Researcher: The target is the Listeria disulfide oxidoreductase YuzD: MDRKVGNKMTEAVTIYVYGSSIPCASCVGAPSSKETEEWLRAAIRRKFPEQSFRVTYVDIFDPPNQQETRQLAEKIVEEDYIYPVIVVDNEVVAEGNPRLKDIYAIMLDRGYIAQPS

The starting minibinder is: SPKLLRMIAIVLNMAENYRENPRFTSAMLASFLRQILDAFKAKGFSEEDIESVRKFIKRVENGEDLEEIFKELSSFLKRVEERLKNQ

The predicted pose of the binder on its target:
């Protein structure tokens, strides 16, 4: 019998980082959305070293030509979210600064196995 | 909820997690404090409150100990948060 934890381990999670390429005076010196993406990828890799996942950047003002991504980018602008905006399964799960424990909880719910301590 | 209250909440949460990556947190904290400062100016906060935020920004940029900064900053921001909720 070769059954795994609910077959959840067959589907890789993709985490989207929505950010703006448009400069703002208050944002000078802050990590870019790309740097936030890289930081998040490294933190998740350290916590869940054995299973694949993706972290992908979306420019809010030049989103990919996909309807769901465009619609969410428009919503993020209209609702005045605080960048960067973290999205999983087309839902906003964090704005501004992601709480890593919340991201880890999402990964655990999807069957990822955390590295001990 | 109002954007300023959301920014304050973000900074208060950073105080719980800064040890994970202090350098990244320092850079983000300075940016969020500058955004809070802009909101304080736009909303007509007192010069005392505005100057307090400026001093926190300077301490972060000078590389002062994040544990000490967050101890004082969290107390300050919680007081601001309570004032905003009571208005």

Modeller: Every structure and outcome here is a computed prediction, not a laboratory measurement.

Researcher: Tell me whether K3->Q, in the binder's first helix, improves or worsens predicted binding.

Modeller: It worsens it. K3 forms a salt bridge with target D80 and packs against target I82. Glutamine still touches D80 and hydrogen-bonds to its backbone, but loses the charge pairing and the I82 contact, which probably explains the drop. The starting design remains the baseline.

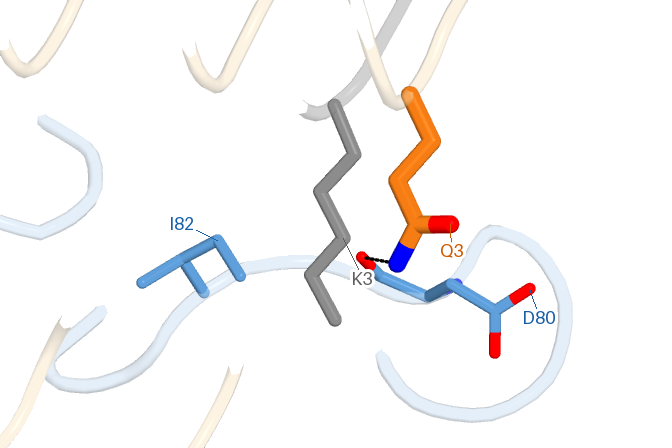
K3->Q beside target D80 and I82, with the old side chain gray, the new one orange and target residues blue. Only one of the repeated predictions is pictured each time, with dashes for its possible hydrogen bonds; the text follows the consensus of the predictions, so the two can differ.

Researcher: Would ordering R6->K, one turn along, give me a better binder?

Modeller: No, a worse one is predicted. R6 packs against target I82, forms a salt bridge with E95 and hydrogen-bonds to the D80 backbone. Lysine keeps the first two but loses the hydrogen bond, and binder I10 loses contact with target E95. Arginine's branched tip seems better able to reach both polar partners.

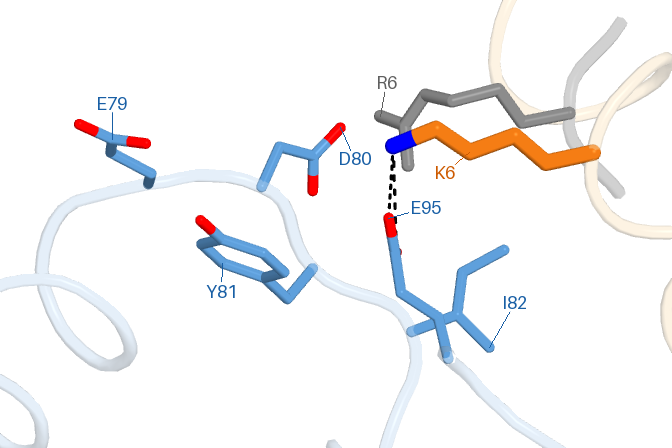
R6->K near target D80, I82 and E95.

Researcher: True or false: relative to the baseline, R6->Q would favor binding.

Modeller: False; it is predicted to disfavor binding strongly. Glutamine still touches target I82, but offers E95 only a neutral hydrogen bond and misses the D80 backbone. Binder I10 again loses target E95.

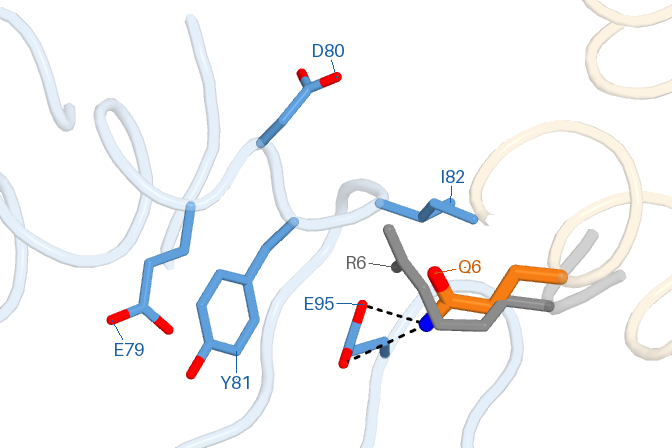
R6->Q with target D80, I82 and E95.

Researcher: Does the N13->R variant retain less predicted affinity than the baseline?

Modeller: Yes, far less. Both side chains rest against target R99 from the first helix, so the substitution brings two positive charges together, and they may repel. Binder F24 also loses contact with target P31.

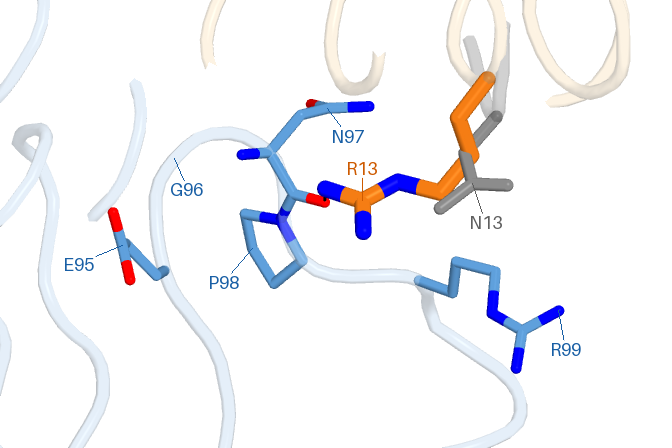
N13->R near target N97 and R99.

Researcher: Is K3->R an upgrade?

Modeller: No, a predicted downgrade. Arginine keeps lysine's contacts with target D80 and I82, salt bridge included, and adds a hydrogen bond to the D80 backbone. Binder N13 loses target R99, but the local contacts don't explain the result.

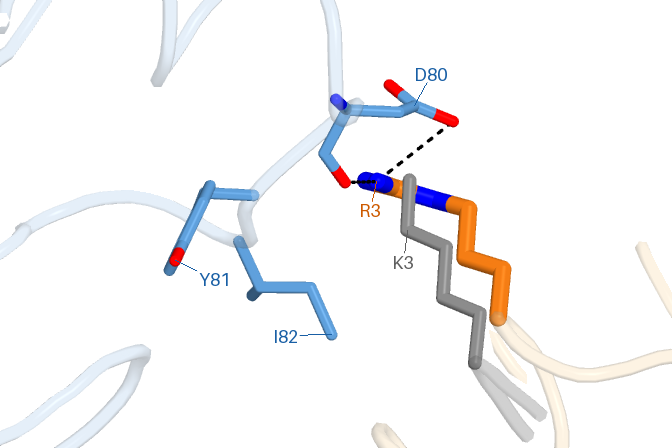
K3->R beside target D80 and I82.

Researcher: Tell me whether R6->N binds better or worse than the baseline.

Modeller: Much worse, by prediction. Like glutamine, asparagine touches target I82 and hydrogen-bonds to E95. Short and uncharged, it supplies neither the salt bridge nor the link to the D80 backbone.

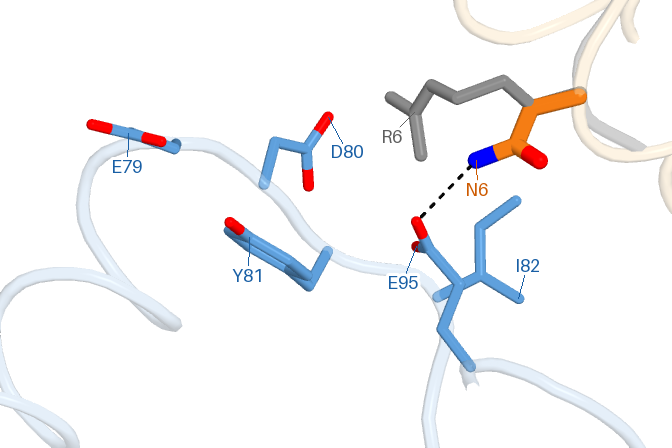
R6->N near target D80, I82 and E95.

Researcher: Would F32->V, in the second helix, be a better binder to order?

Modeller: No, it is expected to bind worse. The F32 ring lies against target I82 and G96, whereas valine makes no lasting contact with the target. It is hydrophobic too, but apparently too short to fill that space.

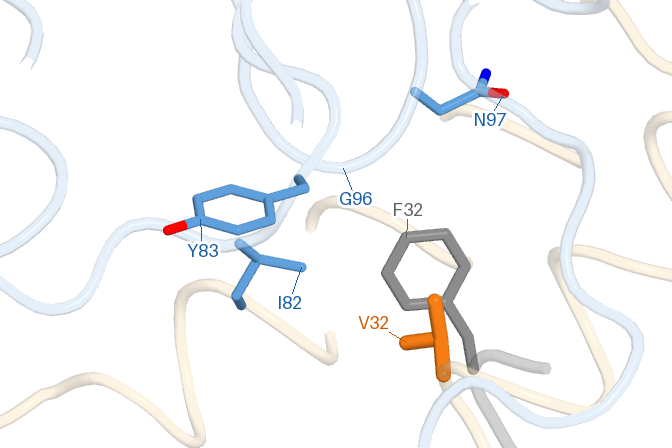
F32->V with target I82 and G96.

Researcher: True or false: I10->Y would favor binding.

Modeller: False; predicted binding is far poorer. I10 sits on the first helix against target I82, E95 and G96. With tyrosine, no reliable bound arrangement emerges, so its contacts are unknown. The ring may be too bulky for a snug site.

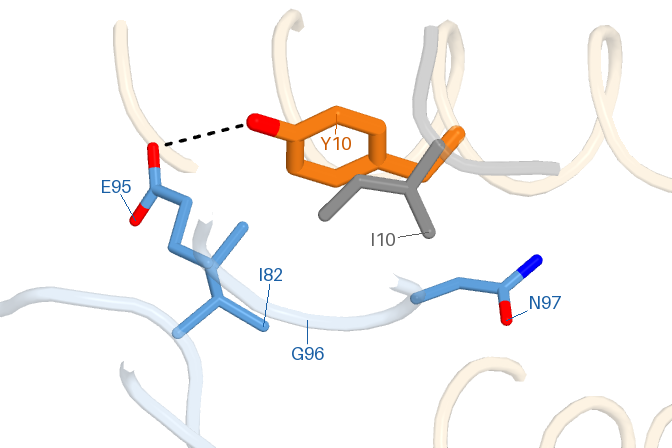
I10->Y near target I82, E95 and G96.

Researcher: Does the I50->K variant retain less affinity?

Modeller: No, its predicted affinity is about the same. This position is in the third helix, and neither side chain makes persistent contact with the target. The baseline keeps isoleucine.

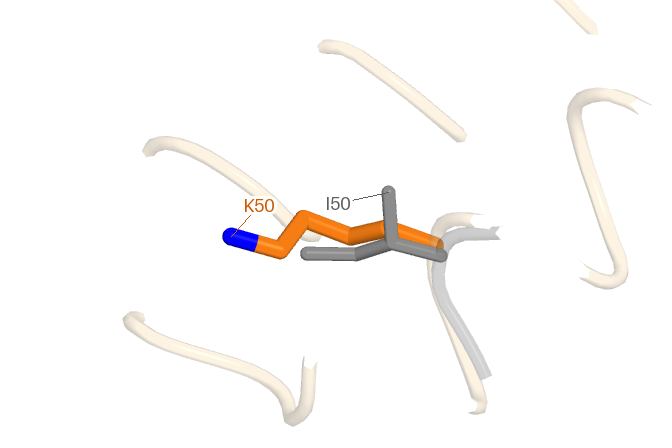
I50->K, with the old binder superimposed on the new pose and no target residue close enough to draw.

Researcher: Is K3->E an upgrade?

Modeller: No, a large downgrade in the prediction. Glutamate loses lysine's hold on both target D80 and I82. Replacing an attractive charge with one that should repel D80 is the likely cause.

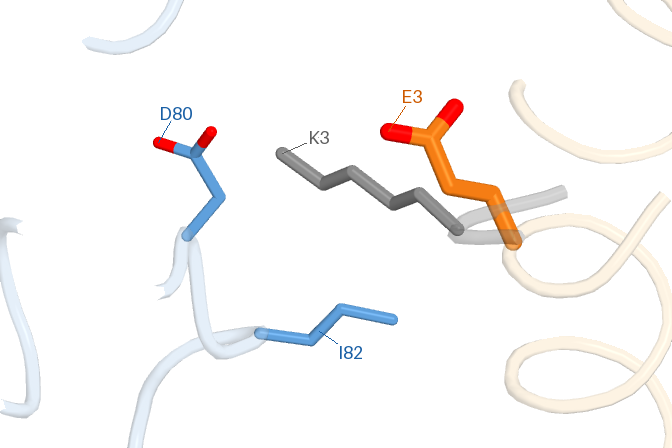
K3->E with target D80 and I82.

Researcher: Tell me which way R6->V moves predicted binding.

Modeller: It gets worse. Valine touches target I82 and E95 but makes neither of arginine's polar bonds, and binder I10 loses target E95. The contacts don't show why it suffers less than glutamine or asparagine.

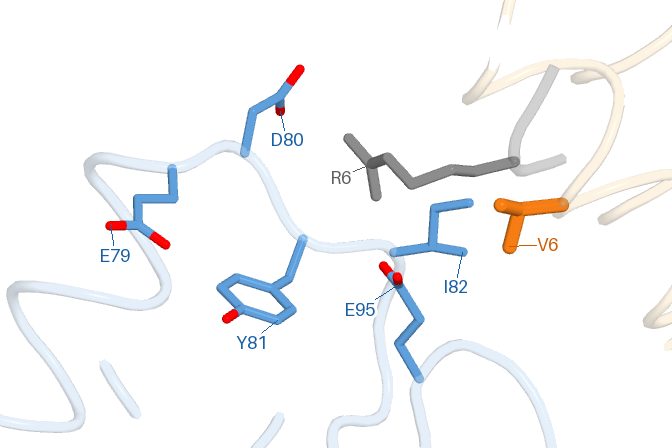
R6->V near target D80, I82 and E95.

Researcher: Would ordering K3->Y give me a better binder than I have now?

Modeller: No, a weaker one is predicted. Tyrosine leans on target D80 without a salt bridge and loses I82. Binder K43 now pairs with target D80 instead, which apparently doesn't compensate, and binder N21 loses target W39.

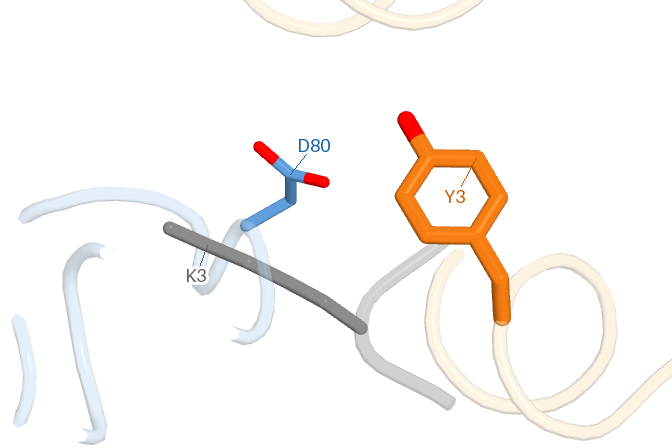
K3->Y beside target D80, with the old binder superimposed on the new pose.

Researcher: True or false: M28->F, in the second helix, would favor binding.

Modeller: False; it is predicted to disfavor binding. Methionine packs against target P31, while phenylalanine contacts P84, G96 and N97 instead. Binder N17 gains target R99 and binder F24 gains target N97, but binder M7 loses target I82. The rigid ring may shift the fit enough to outweigh its new contacts.

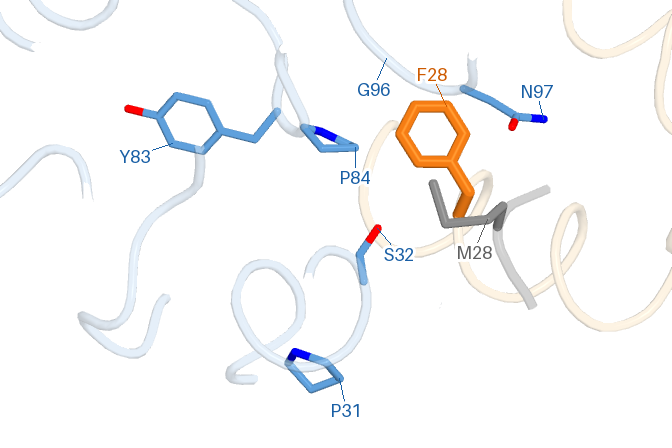
M28->F among target P31, P84, G96 and N97.

Researcher: Does the neighboring A27->K substitution leave less affinity?

Modeller: No, it is predicted to give more. Alanine touches only target P31. Lysine keeps that contact and reaches target E35 to form a salt bridge, the likely source of the gain. Binder M28 also picks up target N97. This variant becomes the baseline.

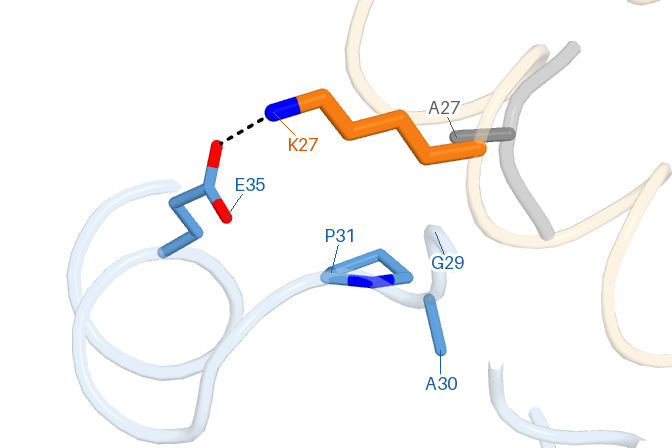
A27->K beside target P31 and E35.

Researcher: Is F24->Y, on that same helix, an upgrade?

Modeller: Yes, a predicted upgrade. In the baseline, F24 packs against target P31, E35, T36 and W39. Tyrosine preserves that packing and hydrogen-bonds to T36, so its hydroxyl seems to add a polar anchor without spoiling the ring's fit. The baseline now carries both K27 and Y24.

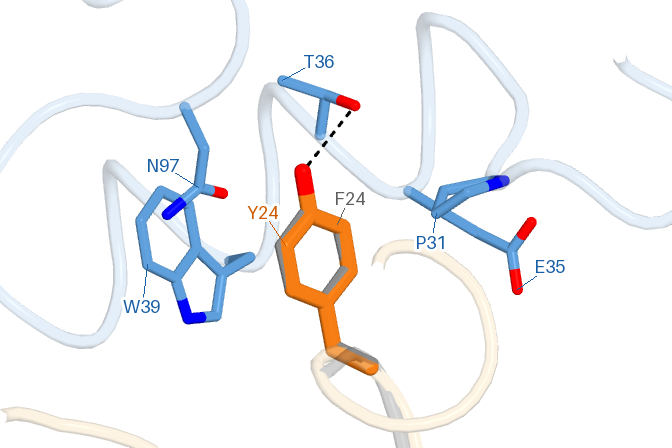
F24->Y among target P31, E35, T36 and W39.

Researcher: Tell me whether R6->W binds better or worse than that baseline.

Modeller: Far worse, as modelled. Tryptophan touches target I82 and E95, but loses the E95 salt bridge and the bond to the D80 backbone. Binder I10 loses target E95 and binder N17 loses target L100, suggesting that the bulk also disturbs the first helix's fit.

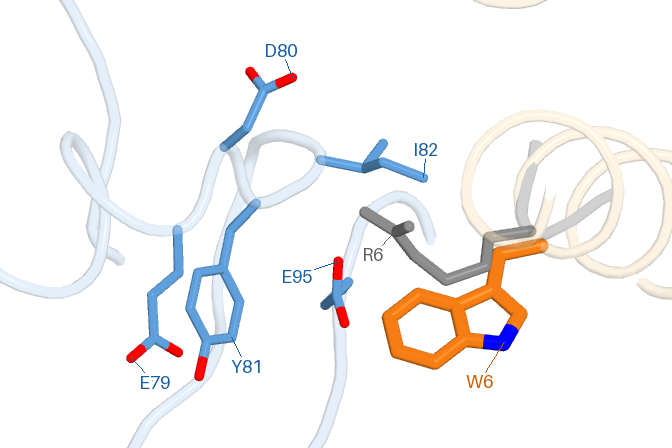
R6->W near target D80, I82 and E95.

Researcher: Would ordering D38->N, in the second helix, give me a better binder?

Modeller: No, a much worse one is predicted. In the baseline, D38 hydrogen-bonds to target S26, which asparagine only grazes. Binder N13 and Q35 gain hydrogen bonds to the backbones of target N97 and Y83, respectively, but binder R6 loses target I82 and binder F32 loses target G96. The carboxylate, a stronger acceptor than the amide, may help hold the binder in position.

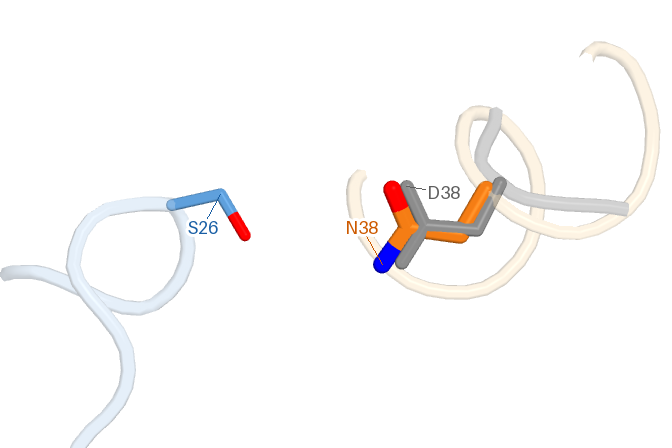
D38->N beside target S26, with the old binder superimposed on the new pose.

Researcher: Which design comes out best overall?

Modeller: The one with A27->K and F24->Y, which has a confidently modelled interface and is predicted to bind far better than the start: SPKLLRMIAIVLNMAENYRENPRYTSKMLASFLRQILDAFKAKGFSEEDIESVRKFIKRVENGEDLEEIFKELSSFLKRVEERLKNQ

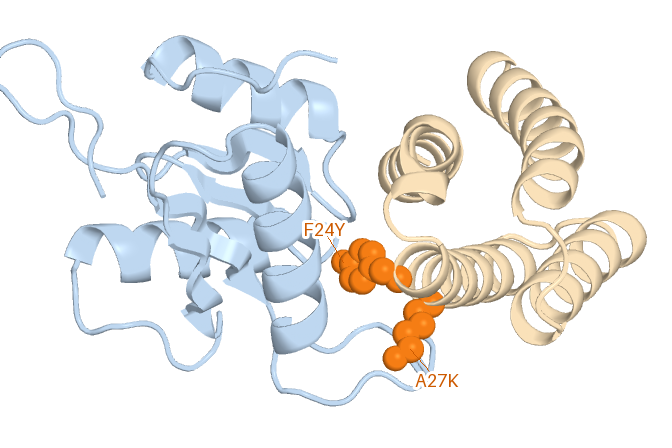
The final complex, with the target pale blue, the binder pale orange and the substituted side chains as orange spheres.

Researcher: What does this target want from a binder?

Modeller: The predictions favor lysine at binder position 3 and arginine at 6, facing the target's acidic D80 and E95. Charge alone isn't enough, since exchanging lysine and arginine loses ground at either position. Against target I82 and G96, they favor isoleucine at 10 and phenylalanine at 32.

Around target P31, they favor flexible methionine at 28, lysine at 27 to pair with target E35, and tyrosine at 24 to pack against target W39 and bond to T36. Both gains add a polar bond while preserving existing packing. Aspartate at 38 suits target S26. In the final model, binder E16 and E20 also pair with target R99 and R46, though neither position was varied.

The predictions argue most strongly against an acid at 3, a neutral amide at 6 or 38, tryptophan at 6, tyrosine at 10, and arginine at 13 beside target R99.